# Reading a minibinder's interface with a cupin, swap by swap

The target, a cupin from Natrinema: MRYSVVDPGDLERVDERPCDLRRLSDAAGMENVAINRFDAEPGEQLPLAYHSHETQEEVFVVLSGTLHVETPDEEFTVPQGSLFAVEPGAPQRAYNPDDADDSVSVIAVGAPAVDGDAVPYEPEE

The starting binder, a 67-residue minibinder: SFYEEALRLLKENGVEKKEEIESKLKAANLNEKQEEKIIAVLKRSLAKGKSEKTLLTNVMVIIDGKN

Co-folded model of the target and the binder:
Amino acid sequence: MRYSVVDPGDLERVDERPCDLRRLSDAAGMENVAINRFDAEPGEQLPLAYHSHETQEEVFVVLSGTLHVETPDEEFTVPQGSLFAVEPGAPQRAYNPDDADDSVSVIAVGAPAVDGDAVPYEPEE
Amino acid sequence: SFYEEALRLLKENGVEKKEEIESKLKAANLNEKQEEKIIAVLKRSLAKGKSEKTLLTNVMVIIDGKN
Repeated sequence: MRYSVVDPGDLERVDERPCDLRRLSDAAGMENVAINRFDAEPGEQLPLAYHSHETQEEVFVVLSGTLHVETPDEEFTVPQGSLFAVEPGAPQRAYNPDDADDSVSVIAVGAPAVDGDAVPYEPEE
Repeated sequence: SFYEEALRLLKENGVEKKEEIESKLKAANLNEKQEEKIIAVLKRSLAKGKSEKTLLTNVMVIIDGKN
């Protein structure tokens, strides 16, 4: 299969996640990149927990809404149409705050695609 | 073995949800790096007295690995 179109609406959401996650790159049979669609209602977070990736670069491309990202040093807000980039080893927790007016839709891209790259991060205090 | 060590840590520390954690570990296709990380996280989390909810979540972060 040389070419494919993957519509997130044709996929089932992944079970036991804090928000709506659809695994696009897996559905497309891609091996070198991980591409996922997240849709988070107010109060939902994208990851299972605050974490870092050991080797993977990760970006979040905001399709709609505003993404908030907690890090050990500061909070970032990422508006629609913008990209947030995370280097390997940098802890973060992307979320949609409780008081948000809208859901947030994000494409997350991670490269290289590696199994077991995530490490939970426990903030001091 | 990985499973023997993981179960020993859970049992010695009186984890009530040890069967749920065991089920998640057995259902996963873990590689050697994930196995090492899970043992380290169990040791660290149990030593710090983290809740069983936090313990399970930390394990699932390593199992899920793809964000």

The site combines target strands, including the stretches around Asn36, His51 and Val109, with loops around Arg17 and Asp115. Every structure and binding effect described here is computed, and none is measured.

Each round makes one or more swaps in the baseline, the best binder so far. The first baseline is the starting binder, which has no reliably predicted position on the target.

## Round 1

Q: How does T57A/N58Q/I62L affect the predicted favourability of binding?

A: It goes down. These swaps in the binder's fourth helix remove a hydroxyl, lengthen an amide and reshape a hydrophobic side chain. Neither version docks convincingly, so no contact can explain the drop. The baseline stays.

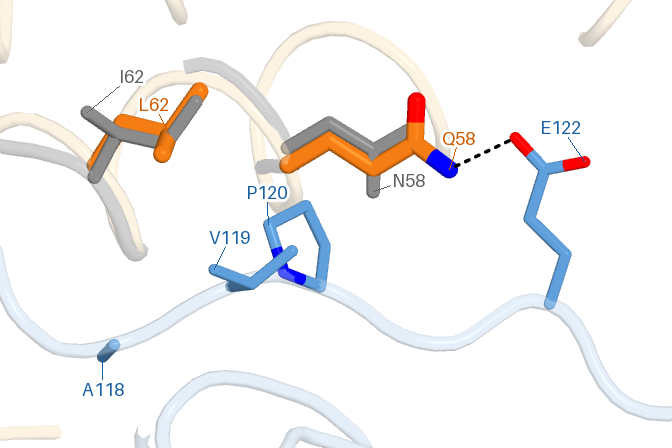
N58Q/I62L near target Ala118, Val119, Pro120 and Glu122, with old side chains gray, new ones orange and target residues blue. Only one of the repeated predictions is pictured each time, with dashes for its possible hydrogen bonds; the text counts only contacts that most of the models share.

## Round 2

Q: What is the net predicted effect on binding of S45T/N67K?

A: Essentially none. The binder gains a methyl group in its third helix and a positive side chain at its C-terminus. Its placement remains uncertain, and neither swap is kept.

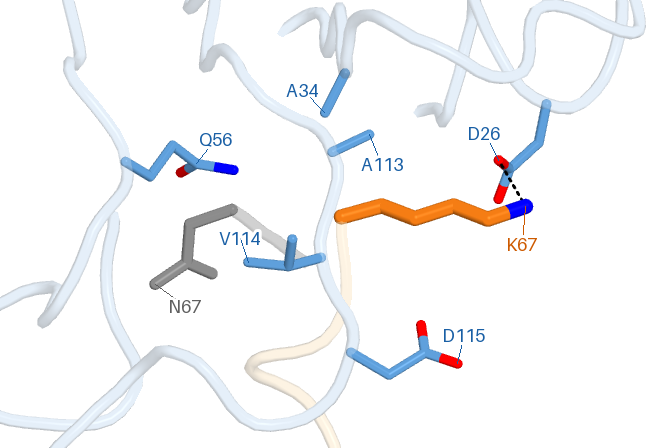
N67K near target Asp26, Ala34, Gln56 and Asp115, with the old binder laid onto the new pose.

## Round 3

Q: Is M60K/N67K a predicted gain or loss for binding?

A: Seemingly a loss. Lys67 appears again, now with a charge replacing the hydrophobic Met60 in the binder's fourth helix. That might disturb the binder's own packing, but without a dependable pose this is only a guess. The baseline stays.

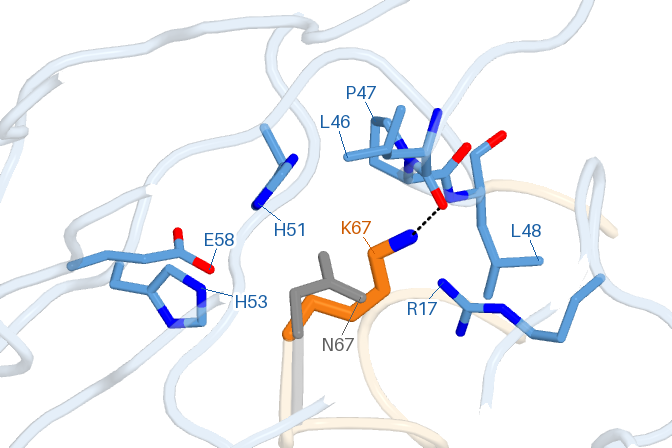
N67K near target Arg17, Pro47, His51, His53 and Glu58.

## Round 4

Q: How does the computed favourability of binding respond to S45D/V61L?

A: It is about the same. An acid in the binder's third helix and a larger hydrophobic residue in its fourth still leave it without a settled position. Both swaps are dropped.

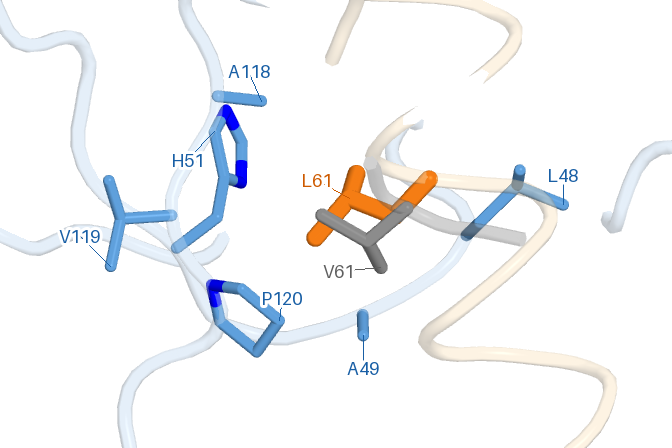
V61L near target Leu48, Ala49, His51, Ala118 and Pro120.

## Round 5

Q: What net effect on binding is expected from K48R?

A: No real effect. The swap preserves a positive charge in the binder's third helix, and the docking stays unresolved. Lys48 remains.

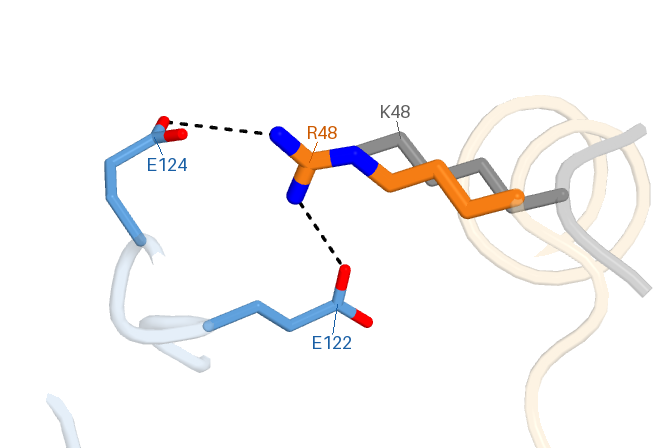
K48R near target Glu122 and Glu124.

## Round 6

Q: Does N58W/G65E come out as a gain or a loss in modelled binding?

A: Seemingly a gain, and a credible pose appears. Trp58, in the binder's fourth helix, rests against target Pro120 and Glu122. Glu65, in the binder's tail, forms a salt bridge with target Arg17, hydrogen-bonds to the backbone of Leu48 and lies against Pro47, His51 and Ala118.

A broad aromatic ring suits a proline surface, and glutamate supplies reach and charge that glycine lacks. Either could help anchor the binder, and this round cannot divide the credit. Both enter the baseline.

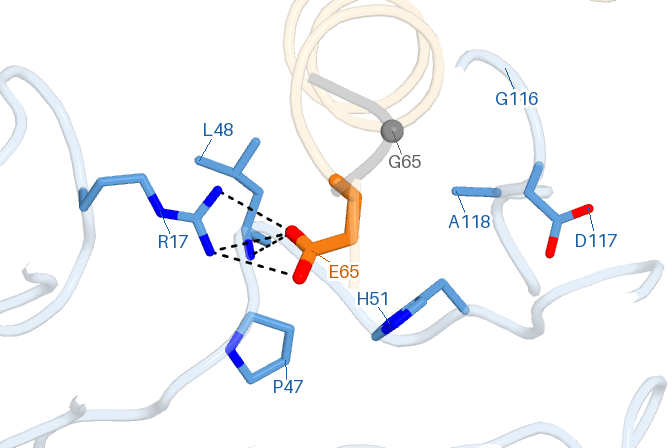
G65E among target Arg17, Pro47, Leu48, His51 and Ala118.

## Round 7

Q: What happens to the predicted favourability of binding with N13R?

A: It is practically unaffected. Position 13, in the binder's first helix, makes no lasting contact with the target as either residue. Binder Lys37 picks up a hydrogen bond to the backbone of target Ala118, with no evident benefit. The swap is not kept.

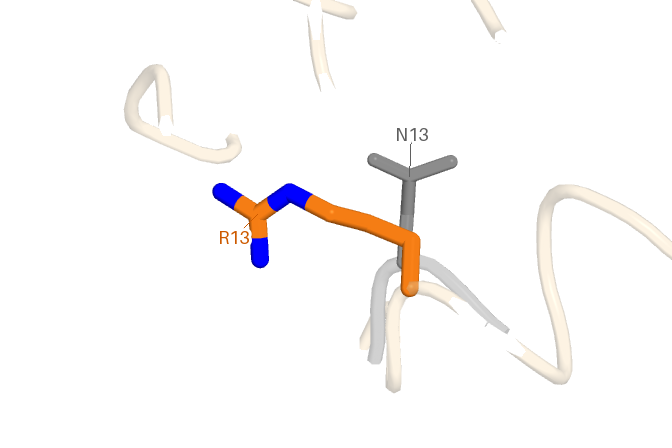
N13R, with no target residue close enough to be drawn.

## Round 8

Q: What is the net computed effect on binding when the baseline takes on Q34R/D64T?

A: A large net loss, and the pose becomes unreliable. In the baseline, Gln34 of the binder's third helix sits against target Asp115 and Gly116. Asp64, in the fourth helix, forms salt bridges with target Arg17 and Arg23, and its backbone hydrogen-bonds to Arg17.

Threonine cannot offset those positive charges, which is a plausible cause, though the bulkier Arg34 may also fit poorly. The baseline stays.

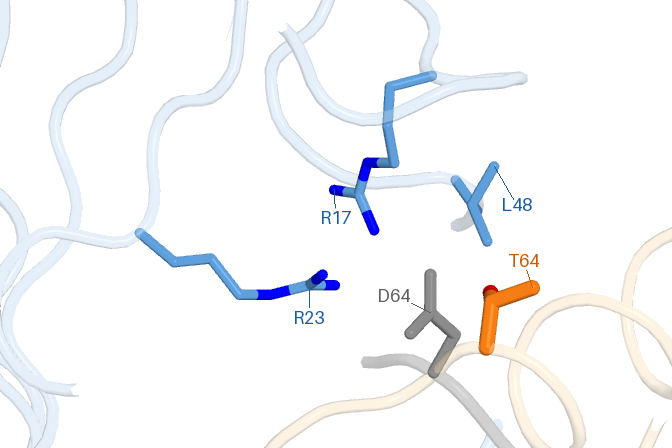
D64T near target Arg17, Arg23 and Leu48.

## Round 9

Q: Would you expect a gain or a loss in binding from K50N/N67Y?

A: The prediction is a loss. Binder Lys50, in a loop, has a salt bridge with target Glu122, which the shorter, neutral asparagine only grazes. At the binder's tip, Asn67 touches target Ala34 and hydrogen-bonds to Asn36. Tyr67 instead lies against target Phe38 and Glu58, with a backbone hydrogen bond to Gln56.

Binder Lys37 again reaches the backbone of target Ala118. The new contacts apparently fail to repay the lost ones, and neither swap is kept.

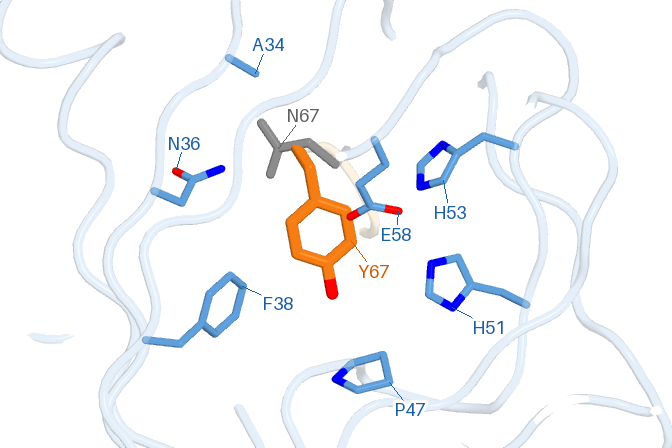
N67Y near target Ala34, Asn36, Phe38 and Glu58.

## Round 10

Q: How is the modelled favourability of binding affected by I62H/E65T/N67Q?

A: It falls sharply, and no trustworthy pose remains. Polar histidine replaces binder Ile62, which rested on target Pro120. Threonine lacks the length and charge with which binder Glu65 engaged target Arg17 and Leu48. Glutamine lengthens the binder's terminal amide, previously bonded to target Asn36. Any of these could contribute, and the baseline stays.

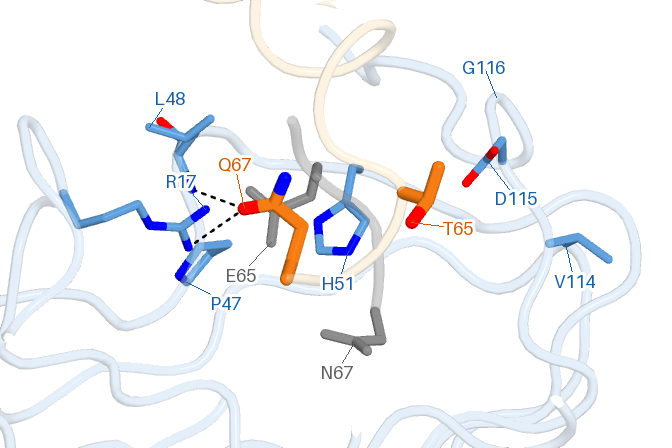
E65T/N67Q near target Arg17, Pro47, Leu48, His51 and Asp115.

## Round 11

Q: What is the net predicted effect of K33L on binding?

A: A large net gain. Lys33, in the binder's third helix, has a salt bridge with target Glu54, and leucine gives that up to lie against target Gly116. Elsewhere, binder Val41 meets target Pro120, while binder Lys66 leans on target Arg23 and pairs with Asp115. Binder Val61, Ile62 and Asn67 lose their packing with target Ala49, Pro120 and Ala34, respectively.

Leucine's own contact is modest, so the benefit may come from letting the whole binder settle differently. A salt bridge is evidently not always worth preserving. Leu33 joins the baseline.

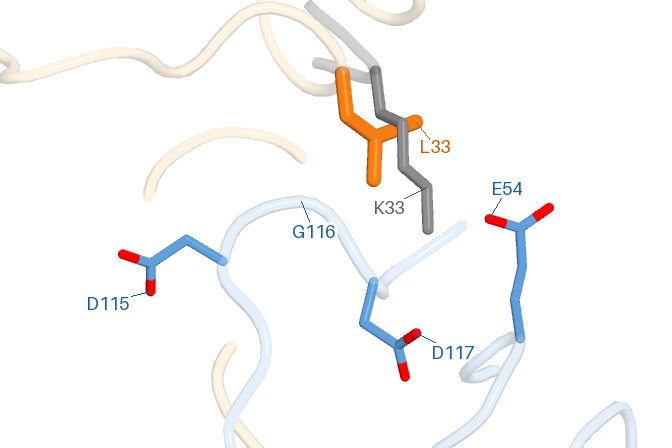
K33L near target Glu54, Asp115, Gly116 and Asp117.

## Round 12

Q: Is E35K/L55I/N67A a computed gain or loss for binding?

A: Seemingly a gain. Binder positions 35 and 55, in the third and fourth helices, have no persistent target contact before or after. In the baseline, binder Asn67 hydrogen-bonds to target Asn36 and the Ala34 backbone, touches Ala108, and bonds through its own backbone to His51 and His53.

Ala67 instead nestles against target Ala34, Glu58 and Val109, with a backbone hydrogen bond to Asn36. Binder Lys66 loses a backbone bond to target Gln56. A methyl group may suit this partly nonpolar recess, although indirect help from the other swaps is possible. All three are carried forward.

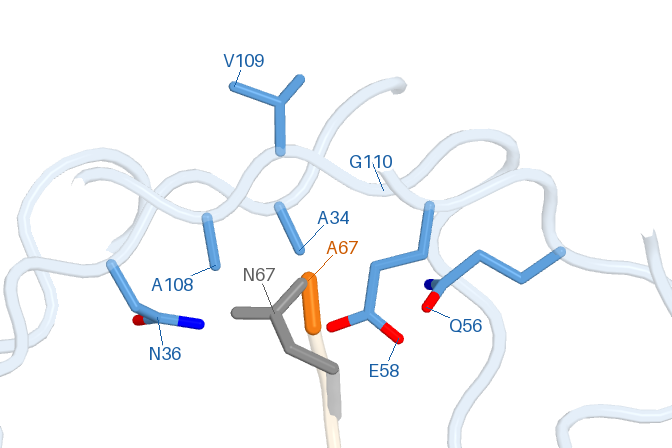
N67A among target Ala34, Asn36, Glu58 and Val109.

## Round 13

Q: How does A67N alone affect the predicted favourability of binding?

A: It goes down steeply. The restored asparagine hydrogen-bonds to target Asn36 and the Ala108 backbone, but no longer touches Val109. Binder Lys66 regains its bond to target Gln56 and leaves Arg23, while binder Lys37 loses its bond to target Ala118.

This reversal isolates position 67 and supports a real role for alanine in the previous round. The amide's hydrogen bonds may not repay the cost of stripping away its water and shifting the tail. Ala67 stays.

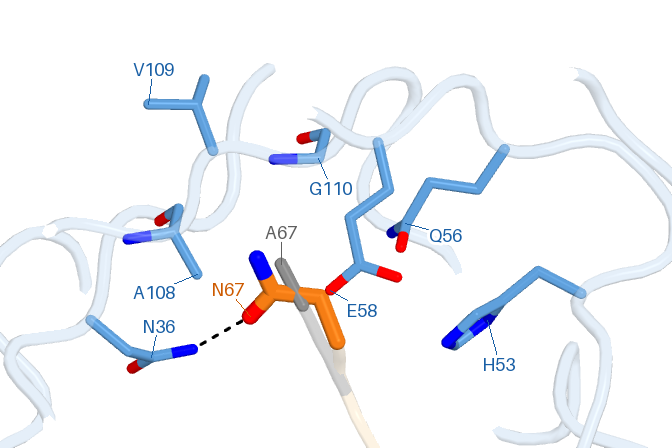
A67N near target Asn36, Glu58, Ala108 and Val109.

## Round 14

Q: What net effect on binding is computed for K37N/W58N/E65S?

A: A large net loss, with no dependable pose. Lys37, in the binder's third helix, pairs with target Glu54 and hydrogen-bonds to the backbone of Gly116, Asp117 and Ala118. Binder Trp58 covers target Pro120 and Glu122, and binder Glu65 bridges to target Arg17.

All three become shorter, neutral polar residues, probably unable to span the same gaps. Their individual shares cannot be separated here, and the baseline stays.

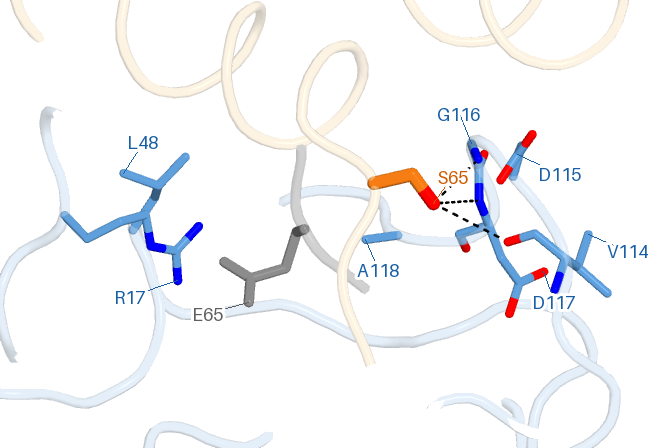
E65S near target Arg17, Leu48, Asp117 and Ala118.

## Round 15

Q: Does L33I/K50R/A67V look like a gain or a loss for predicted binding?

A: Seemingly a heavy loss. Binder Leu33 now only brushes the target loop around Gly116, and isoleucine does little more or less. Binder Arg50 keeps the salt bridge with target Glu122. Binder Val67 touches more of the recess than alanine, adding target Ala108 and Gly110, but lacks the backbone bond to Asn36.

Binder Lys66 gains a bond to target Gln56, while binder Lys37 loses bonds to target Asp117 and Ala118, and binder Arg44 loses its bond to target Pro120. Branched valine may crowd the recess and displace the binder, though it is not tested alone. No swap is kept.

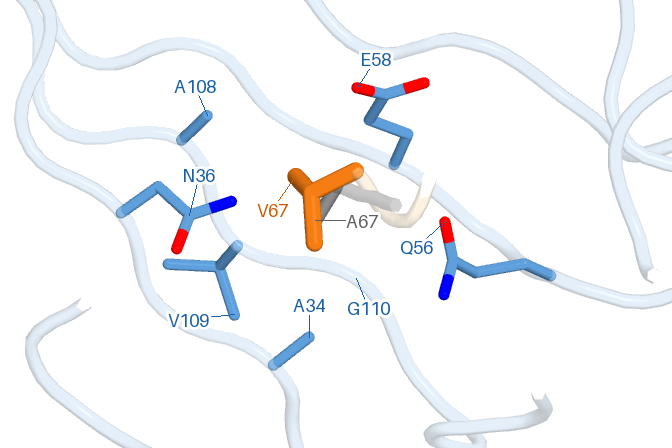
A67V among target Ala34, Asn36, Glu58, Ala108, Val109 and Gly110.

## Round 16

Q: What does E65G do to the computed favourability of binding?

A: It goes far down. Binder Glu65 pairs with target Arg17, bonds to the Leu48 backbone and packs against Pro47, His51 and Ala118. Glycine merely skims target His53 and Ala118.

The binder's tail rearranges, with Lys66 reaching target Arg17 and Ala67 reaching target Phe38 and His51. Meanwhile, binder Asp64 loses its salt bridge with target Arg17 and its backbone bond to Arg23, and binder Lys37 stops packing against target Gly116. Glutamate thus seems both to grip the target and to position its neighbours. It stays.

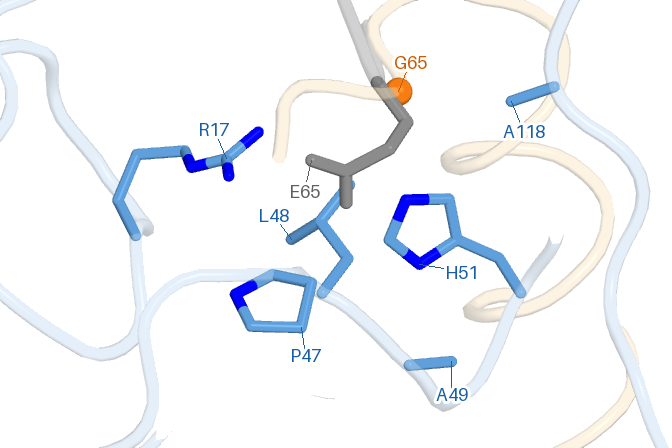
E65G near target Arg17, Pro47, Leu48, His51 and Ala118.

## Round 17

Q: What is the net modelled effect on binding of N31T/R44S?

A: A large net loss. Asn31, in a binder loop, hydrogen-bonds to the backbone of target Asp115, which threonine scarcely reaches. Arg44, in the binder's third helix, bonds to the backbone of target Pro120, while serine makes no stable contact.

Binder Lys37, Lys48 and Lys66 also lose contacts with target Ala118, Glu122 and Arg23, respectively. The original pair probably helps hold this stretch of the target at both ends, although neither swap is isolated. The baseline stays.

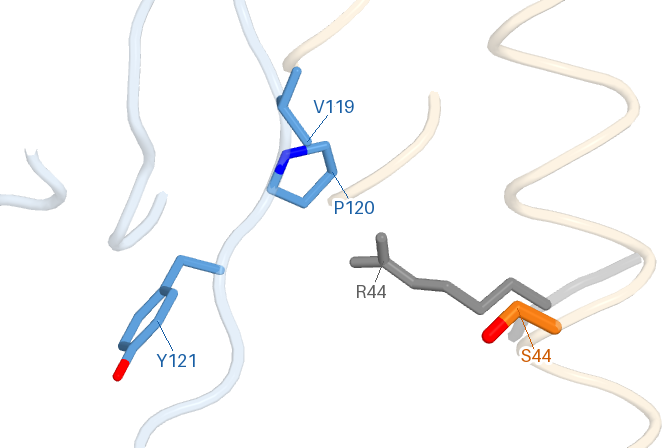
R44S near target Val119, Pro120 and Tyr121.

## What this target wants from a binder

The best design comes from round 12 and carries K33L/E35K/L55I/N58W/G65E/N67A. It has a confidently modelled interface and is predicted to bind far better than the start.

Its sequence: SFYEEALRLLKENGVEKKEEIESKLKAANLNELQKEKIIAVLKRSLAKGKSEKTILTWVMVIIDEKA

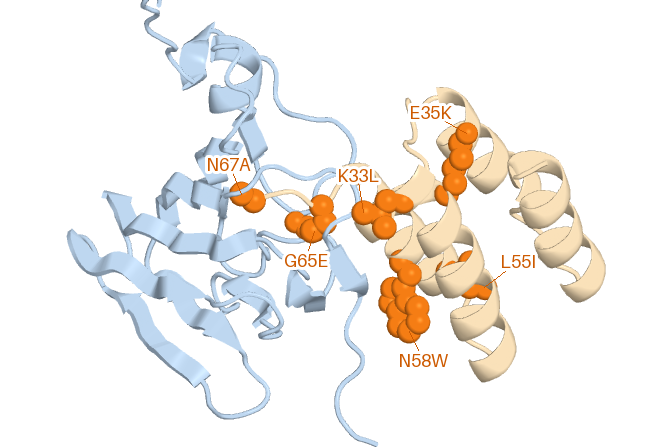
The whole final complex, with the target pale blue, the binder pale orange and side chains that differ from the start as orange spheres.

Single swaps give the firmest lessons. The predictions favour glutamate at binder position 65, reaching target Arg17 and the Leu48 backbone. They favour alanine over asparagine at binder position 67, beside target Ala34 and Val109, and leucine over lysine at binder position 33, near target Gly116.

With less certainty, since these positions change only in combination, the predictions favour an acid at binder position 64, facing target Arg17 and Arg23, and a broad aromatic at binder position 58, over target Pro120. They also favour binder Asn31, Lys37 and Arg44 as hydrogen-bond donors to the target backbone from Asp115 to Pro120, and a positive charge at binder position 50 for target Glu122.

The predictions argue against shortening these side chains, neutralising the binder's acids near target Arg17, or enlarging its terminal residue. Extra contacts at one position can come with losses elsewhere, so each swap is best judged across the whole interface.